The target is an RsmD family RNA methyltransferase from Xanthomonadaceae: MSRPARPAPRGAEGQVRIVGGRWRNTKLAVPDLPGLRPSSDRVRETVFNWLMPRLPGARVLDLFAGAGALGLEAVSRGAAHATLIERDPGLVQRLREHVARLDAADQVQVLQEDALRWLERAPAAQASIVFVD

The starting binder is a nanobody, numbered sequentially along its chain: DVQLVESGGGLVQPGGSLRLSCAASGFTINDALMGWFRQAPGKEREFIGSIILPDDLYFYAVSEKGRFTISRDNSKNTLYLQMNSLRPEDTAVYYCAAKPIYSDDGRIYWGQGTLVTVSS

Computed backbone of the complex, before any changes:
């Protein structure tokens, strides 16, 4: 008997991909961390289809960036800028590696912050799209 | 049959608040992508925000100062849109949308809409 795939071991990384835009099919590692639950590709595709009329030129705020699937997808599909807020230093390092790999430092800013505290002191930003987990 | 019924619209003065309801039948909202849209006169339908269940992931496209908040009550199978600090530009017909997880046709279901008028 052959099995097509075996479940990954505990602590192994999964992946999610950027579904559309100029970075489509880019794989993003998804660490097995508490509270990190990336949405399915189909769901992300539907939501971004709903967002498409607003994406060109948009300034995006991803308050709980995690693996970066939402903020990076938005820029891939035409947003002008994304700010990715993440408090976990390991995830922040991965996000910065993705930004470097995609050569996106002028469009994507990664901040290691607690999102709620950051919001309390942030200037009135002109974010037109906000992701909240 | 999947059905979405919006309610709670009406006439409100600028600065006021309204809470819209979307009562769902034919599926449980906890097994669906649920969203709010609006359509102002002469404009295309505009995405406001959504919630993805069971992941509890919220998306907001109208982000100014957090005036709009999506919530749910699973015991009533109802989605809500709380709208605060309303402005005349918020005048529109507001629609609820759903993509149930168990539907294998990928269809998005729409309610009939509820009219919100913000006028001094």
């Amino acid at each position: 008997m052959s099995r097509p795939a075996r479940p990954a071991p505990r602590g192994a990384e999964g992946q999610v991909r950027i579904v559309g835009g100029r970075w489509r099919n880019t794989k993003l590692a998804v660490p097995d961390l508490p509270g990190l639950r990336p949405s399915s590709d189909r769901v992300r595709e539907t939501v971004f289809n709903w967002l498409m009329p607003r994406l060109p030129g948009a300034r995006v705020l991803d308050l709980f960036a995690g693996a970066g699937a939402l903020g990076l997808e938005a820029v891939s599909r035409g947003a002008a800028h994304a700010t990715l807020i993440e408090r976990d230093p390991g995830l922040v390092q991965r996000l910065r590696e993705h930004v470097a790999r995609l050569d996106a430092a002028d469009q994507v800013q990664v901040l290691q912050e607690d999102a709620l505290r950051w919001l309390e002191r942030a200037p009135a930003a002109q974010a037109s799209i906000v992701f909240v987990d | 049959d999947v059905q979405l019924v919006e309610s709670g619209g009406g006439l409100v003065q600028p600065g006021g608040s309204l809470r819209l309801s979307c009562a769902a039948s034919g599926f449980t909202i906890n097994d669906a992508l649920m969203g709010w849209f609006r359509q102002a006169p002469g404009k295309e339908r505009e995405f406001i925000g959504s919630i993805i269940l069971p992941d509890d992931l919220y998306f907001y496209a109208v982000s100014e100062k957090g005036r709009f908040t999506i919530s749910r009550d699973n015991s009533k199978n109802t989605l809500y849109l709380q709208m605060n600090s309303l402005r005349p530009e918020d005048t529109a017909v507001y629609y609820c949308a759903a993509k149930p997880i168990y539907s294998d046709d990928g269809r998005i279901y729409w309610g009939q809409g509820t009219l919100v008028t913000v006028s001094s």

All structures and binding changes described here are computed predictions, not laboratory measurements.

Q: Does changing the binder's lysine 99 to glutamine qualify as an improvement?

A: It does; predicted binding rises sharply. Either side chain at this CDR3 position touches and hydrogen-bonds to target Thr46, but glutamine also rests against target Arg42. Binder Ser103 gains a backbone hydrogen bond to that arginine, and binder Leu33 reaches target Val43. Removing a positive charge probably makes Arg42 easier to approach. This candidate becomes the reference, the best design so far, on which further substitutions are made.

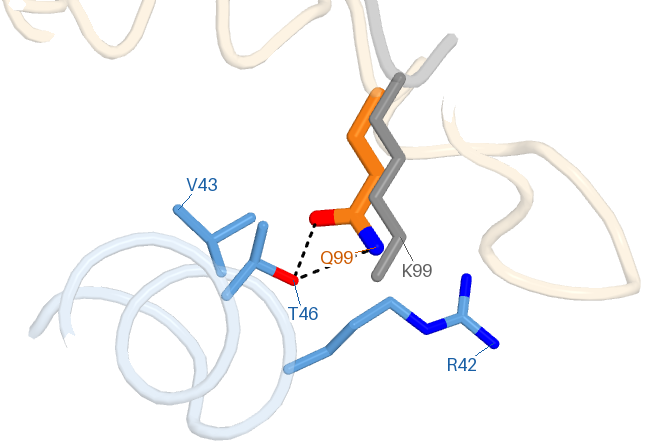
Lysine 99 to glutamine, with the old side chain gray, the new one orange, and target Arg42, Val43 and Thr46 blue. In every panel, a dashed line is a polar contact in that particular model; only those that persist from model to model count as bonds in the text.

Q: How do leucine 53 to isoleucine and aspartate 55 to glutamate, both in CDR2, affect complex formation?

A: It is predicted to be favoured. Binder residue 53 makes no lasting target contact in either form. Residue 55 trades a salt bridge with target Arg37 for packing and hydrogen bonds with target Ser39, including its backbone. Since the substitutions arrive together, this comparison cannot credit either alone. Both are carried into the new reference.

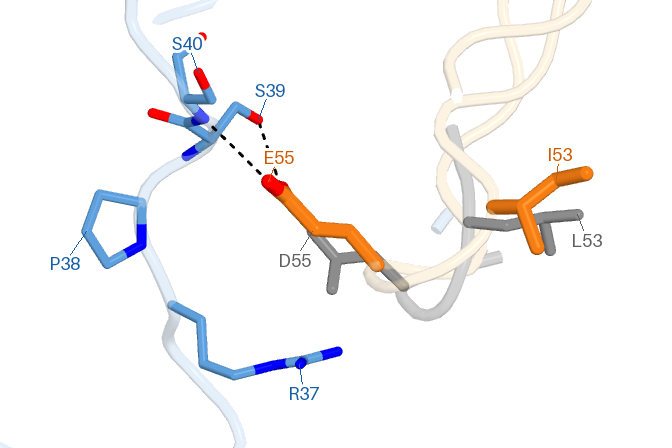
Leucine 53 to isoleucine and aspartate 55 to glutamate, with target Arg37 through Ser40.

Q: Do isoleucine 52 to valine and tyrosine 58 to threonine make the binder less effective?

A: Yes, it is predicted to be less effective. In CDR2, Val52 still touches target Val43, while Thr58 keeps the backbone hydrogen bond to target Val132 but stops packing against it. Binder Glu46 also loses its salt bridge to target Arg54. New contacts with target Trp50 and Leu51 apparently do not compensate, and neither substitution is kept.

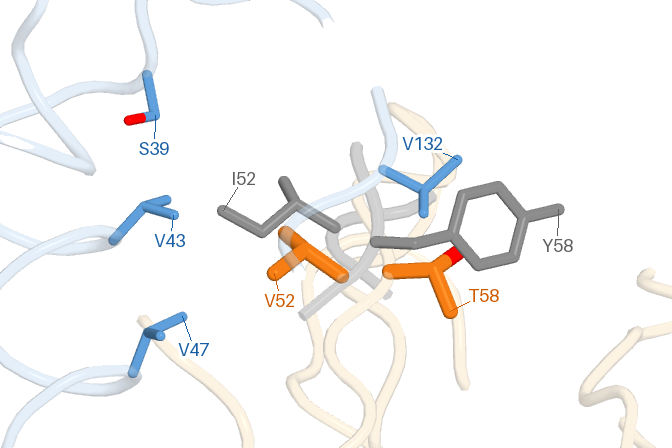
Isoleucine 52 to valine and tyrosine 58 to threonine, with target Val43, Val47 and Val132.

Q: Where does a candidate with tyrosine 58 to threonine and proline 100 to leucine stand?

A: Far behind the reference in predicted binding. Thr58 again gives up the packing against target Val132, and binder Glu55 lets go of target Ser39. Position 100 in CDR3 has no stable target contact before or after, so any effect of losing the rigid proline is probably indirect.

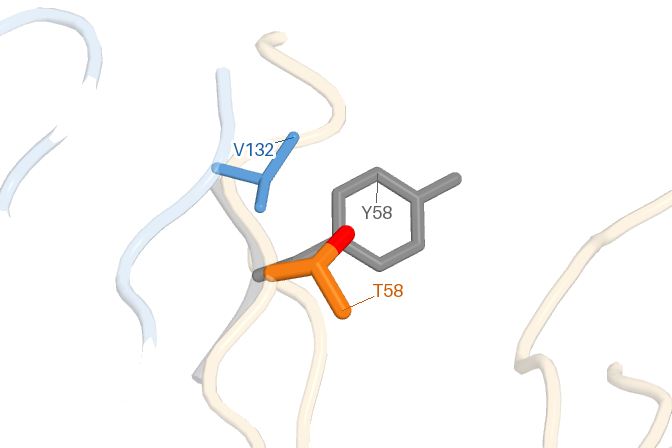
Tyrosine 58 to threonine, beside target Val132.

Q: Does tyrosine 58 to threonine on its own count as an improvement?

A: It doesn't; predicted binding falls steeply. The backbone bond to target Val132 survives, but the tyrosine's packing disappears, and this substitution alone is enough for a large loss. Binder Leu57 now touches Val132 without rescuing the result. A short, polar threonine probably cannot cover this hydrophobic strand residue as an aromatic ring does.

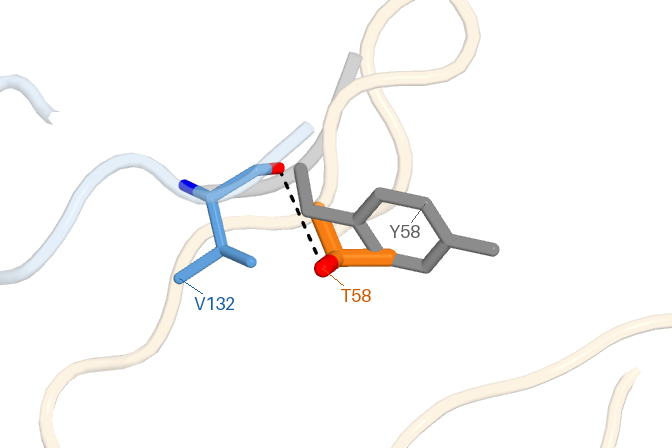
Tyrosine 58 to threonine, with target Val132.

Q: What does tyrosine 58 to lysine do to complex formation?

A: It is predicted to be strongly disfavoured. Like threonine, lysine preserves the backbone bond to target Val132 and loses the packing. Binder Glu55 also separates from target Ser39. A long, flexible, charged side chain seems no better a replacement for the ring than a short one.

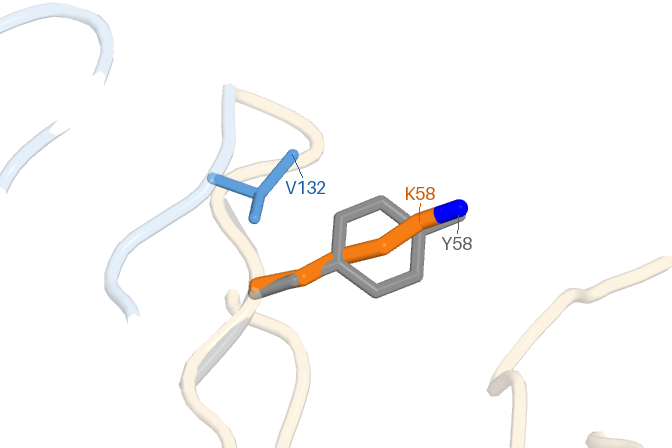
Tyrosine 58 to lysine, beside target Val132.

Q: Does isoleucine 29 to phenylalanine leave the binder less effective?

A: Yes, modelled binding is weaker. Neither residue at this CDR1 position holds a contact with the target. Elsewhere, contacts with target Arg54 rearrange, with binder Phe47 losing its backbone hydrogen bond there, and binder Leu33 leaves target Val43. The larger ring may shift the nanobody's own packing, though the contacts give no direct explanation.

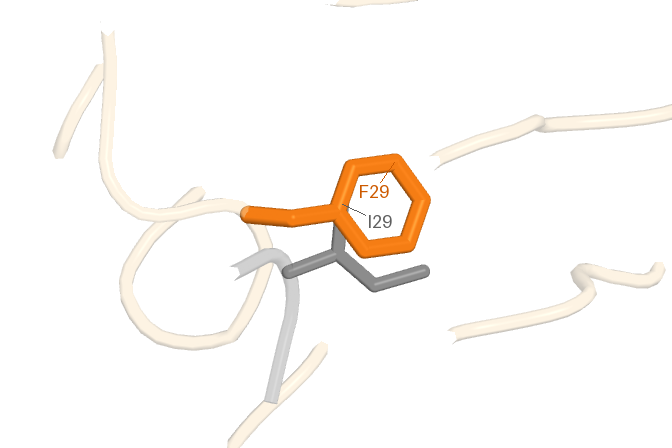
Isoleucine 29 to phenylalanine, with no target residue near enough to show.

Q: Where does aspartate 56 to glycine place the binder relative to the reference?

A: Far behind, by prediction. Both versions of this CDR2 residue only graze target Val132 and Asp133, so direct contact does not explain the drop. Binder Glu55 loses its hydrogen bonds to target Ser39, and binder Phe59 leaves target Leu70 while gaining target Leu51. Aspartate may support a loop shape that flexible glycine does not hold.

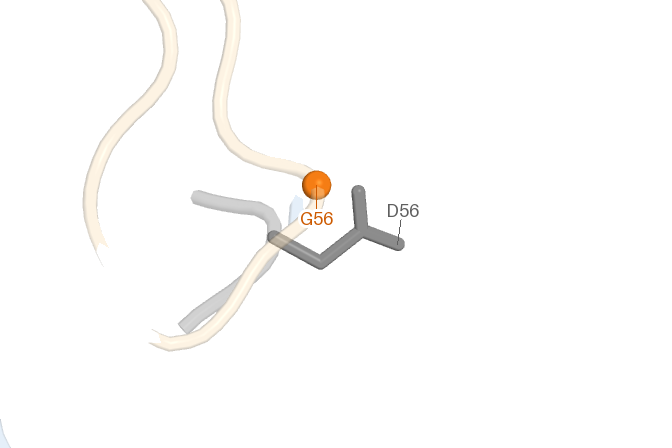
Aspartate 56 to glycine, with no target residue close enough to draw.

Q: Does isoleucine 52 to phenylalanine qualify as a gain?

A: It doesn't; computed binding goes down. The ring meets target Val43 just as isoleucine does and finds no new partner. Meanwhile, binder Leu33 loses that valine, and binder Glu55 loses its hydrogen bonds to target Ser39. The extra bulk may crowd its neighbours.

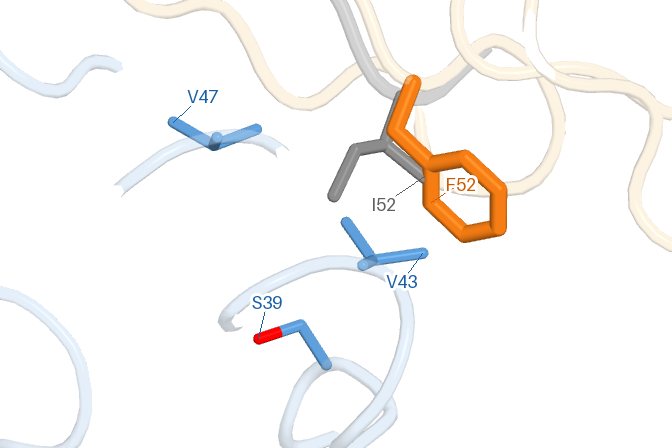
Isoleucine 52 to phenylalanine, with target Ser39, Val43 and Val47.

Q: How does complex formation respond to proline 54 to serine together with tyrosine 58 to threonine?

A: It is predicted to be heavily disfavoured. Position 54 in CDR2 makes no sustained target contact either way, and Thr58 again lacks the packing against target Val132. Threonine alone already causes a large loss, and the serine does not repair it.

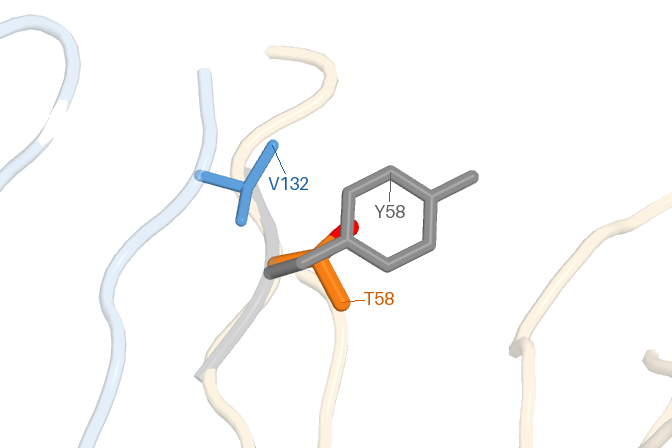
Tyrosine 58 to threonine, next to target Val132.

Q: Is the binder less effective with both isoleucine 29 to phenylalanine and tyrosine 58 to threonine?

A: Yes, much less effective in the prediction. Phe29 still has no settled target contact. Thr58 adds a hydrogen bond to the backbone of target Val132, and binder Val62 picks up target Ala127, Ser128 and Ile129. These additions do not appear to make up for the missing tyrosine packing.

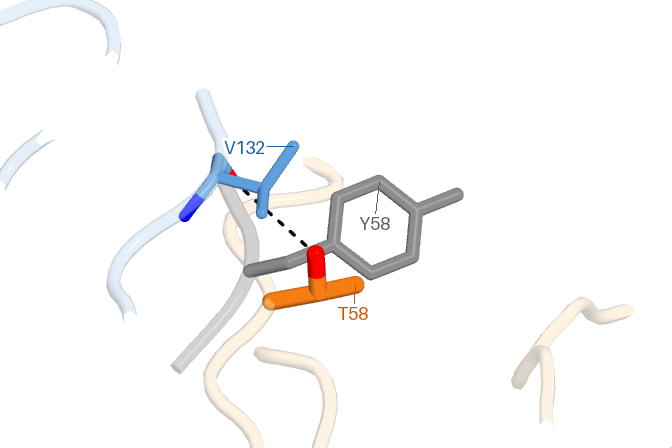
Tyrosine 58 to threonine, shown with target Val132.

Q: How does aspartate 105 to asparagine compare with the reference?

A: It is level in predicted binding. Both side chains at this CDR3 position merely brush target Arg42. Aspartate forms no salt bridge with it, which may be why removing the charge matters so little. The reference keeps Asp105.

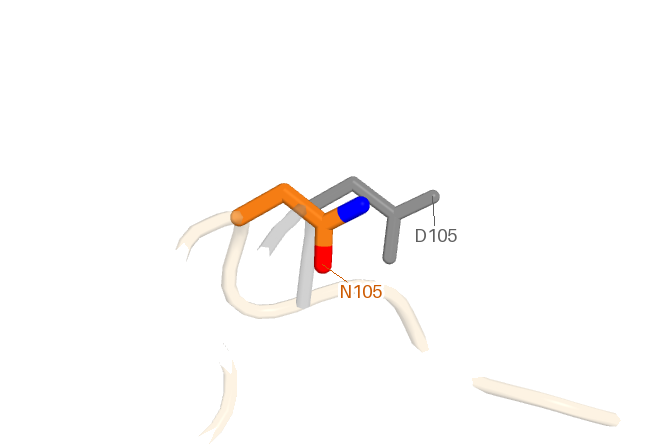
Aspartate 105 to asparagine, with no target residue near enough to draw.

Q: Do glutamine 99 to leucine and proline 100 to aspartate amount to an improvement?

A: They don't; predicted binding is flat. Leu99 stays against target Thr46 but loses the hydrogen bond to it and the contact with target Arg42. Asp100 lightly touches that arginine, and binder Ile101 reaches target Val43. Either the hydrogen bond is dispensable or the changes offset each other. Neither substitution is kept.

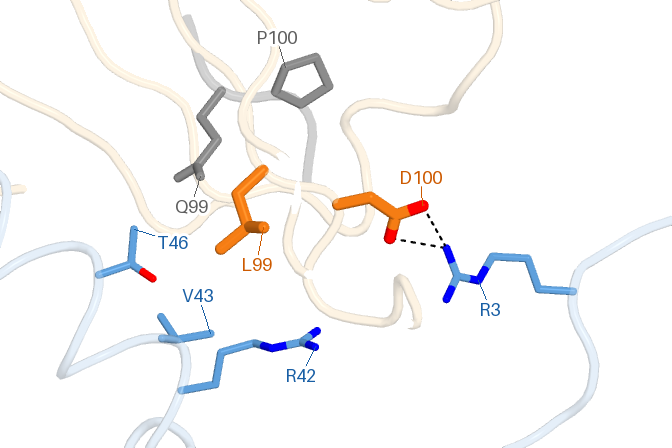
Glutamine 99 to leucine and proline 100 to aspartate, with target Arg42, Val43 and Thr46.

Q: What happens to complex formation with leucine 33 to isoleucine and isoleucine 52 to tyrosine?

A: It is predicted to be disfavoured. In CDR1, Ile33 retains target Val43, Thr46 and Trp50 but misses Val47 on the same helix. Tyr52 still meets target Val43, while binder Glu55 parts from target Ser39. The result resembles that of phenylalanine at position 52, although either substitution could contribute.

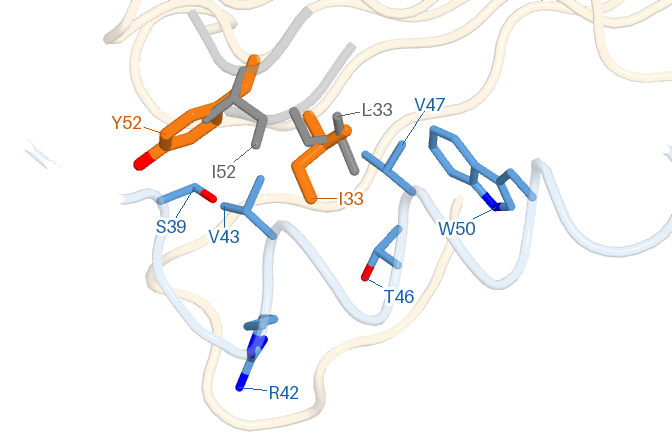
Leucine 33 to isoleucine and isoleucine 52 to tyrosine, with target Val43, Thr46, Val47 and Trp50.

Q: Does returning glutamate 55 to aspartate make the binder less effective?

A: No; it is predicted to be about equally effective. The shorter side chain loses every contact with target Ser39 and only skims target Asp133. Those Ser39 bonds therefore seem to add little, and their loss is unlikely to explain the declines in other candidates. The earlier paired gain may owe more to binder Ile53, for reasons the contacts do not reveal. The reference retains Glu55.

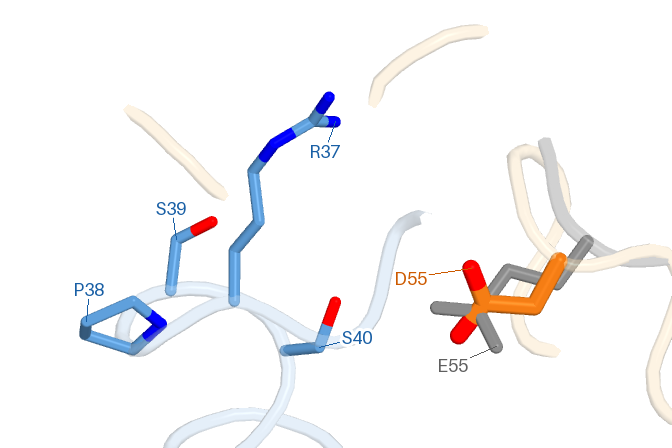
Glutamate 55 to aspartate, with target Arg37 through Ser40.

Q: Where does the candidate with aspartate 56 to histidine stand?

A: Far behind the reference in modelled binding. Histidine, like aspartate, hardly reaches target Val132 and Asp133, while contacts elsewhere with target Val43 and Ser39 are lost. With both tiny glycine and bulky histidine faring poorly, Asp56 plausibly has a structural role within CDR2.

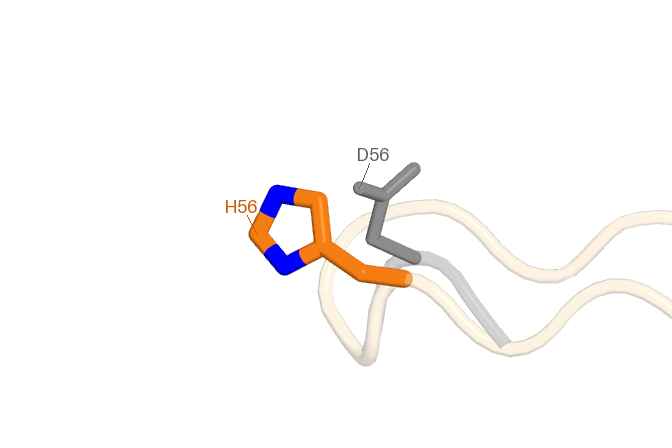
Aspartate 56 to histidine, with no target residue close enough to show.

Q: Does glutamine 99 to asparagine qualify as an improvement?

A: It doesn't; expected binding is essentially unchanged. The shorter amide still touches target Thr46 but moves its hydrogen bond to target Arg42, which also bonds to the backbone of binder Ile101. This tolerance fits the idea that shedding lysine's charge matters more than any particular hydrogen bond. Gln99 stays.

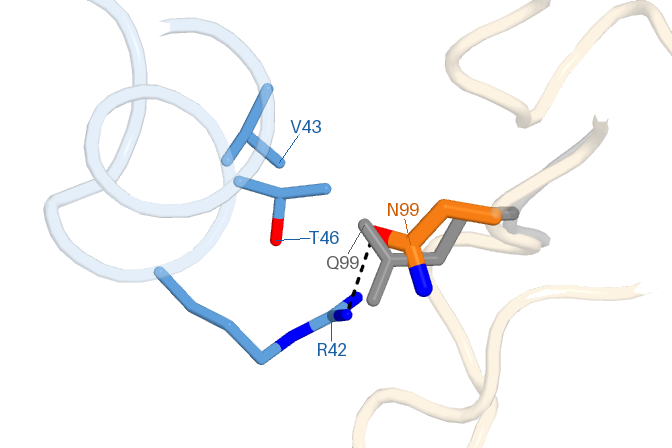
Glutamine 99 to asparagine, with target Arg42, Val43 and Thr46.

Q: Which design is best overall?

A: The one combining lysine 99 to glutamine, leucine 53 to isoleucine and aspartate 55 to glutamate. It is predicted to bind far better than the starting nanobody, with a confidently modelled interface.

Its sequence is: DVQLVESGGGLVQPGGSLRLSCAASGFTINDALMGWFRQAPGKEREFIGSIIIPEDLYFYAVSEKGRFTISRDNSKNTLYLQMNSLRPEDTAVYYCAAQPIYSDDGRIYWGQGTLVTVSS

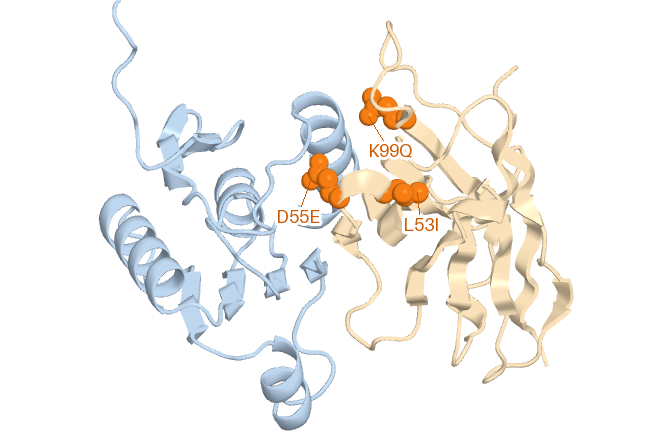
The final complex, with the target pale blue, the binder pale orange and the substituted side chains as orange spheres.

Q: What does this target want from a binder?

A: The predictions favour hydrophobic cover for the target helix bearing Val43, Val47 and Trp50, supplied by binder Leu33, Phe37, Phe47, Ile52, Phe59 and Ile108, alongside a salt bridge from binder Glu46 to target Arg54. They also favour backbone pairing of binder Tyr58 and Tyr60 with target Val132 and Val130, with the Tyr58 ring retained. Near target Arg42, binder position 99 does best uncharged, with glutamine and asparagine serving similarly.

In the binder, the predictions support keeping Ile29, Ile53 and Asp56 despite their scant target contact, while tolerating either acid at 55 and asparagine at 105. They argue against lysine at 99, threonine or lysine at 58, aromatic bulk at 52, phenylalanine at 29, and glycine or histidine at 56.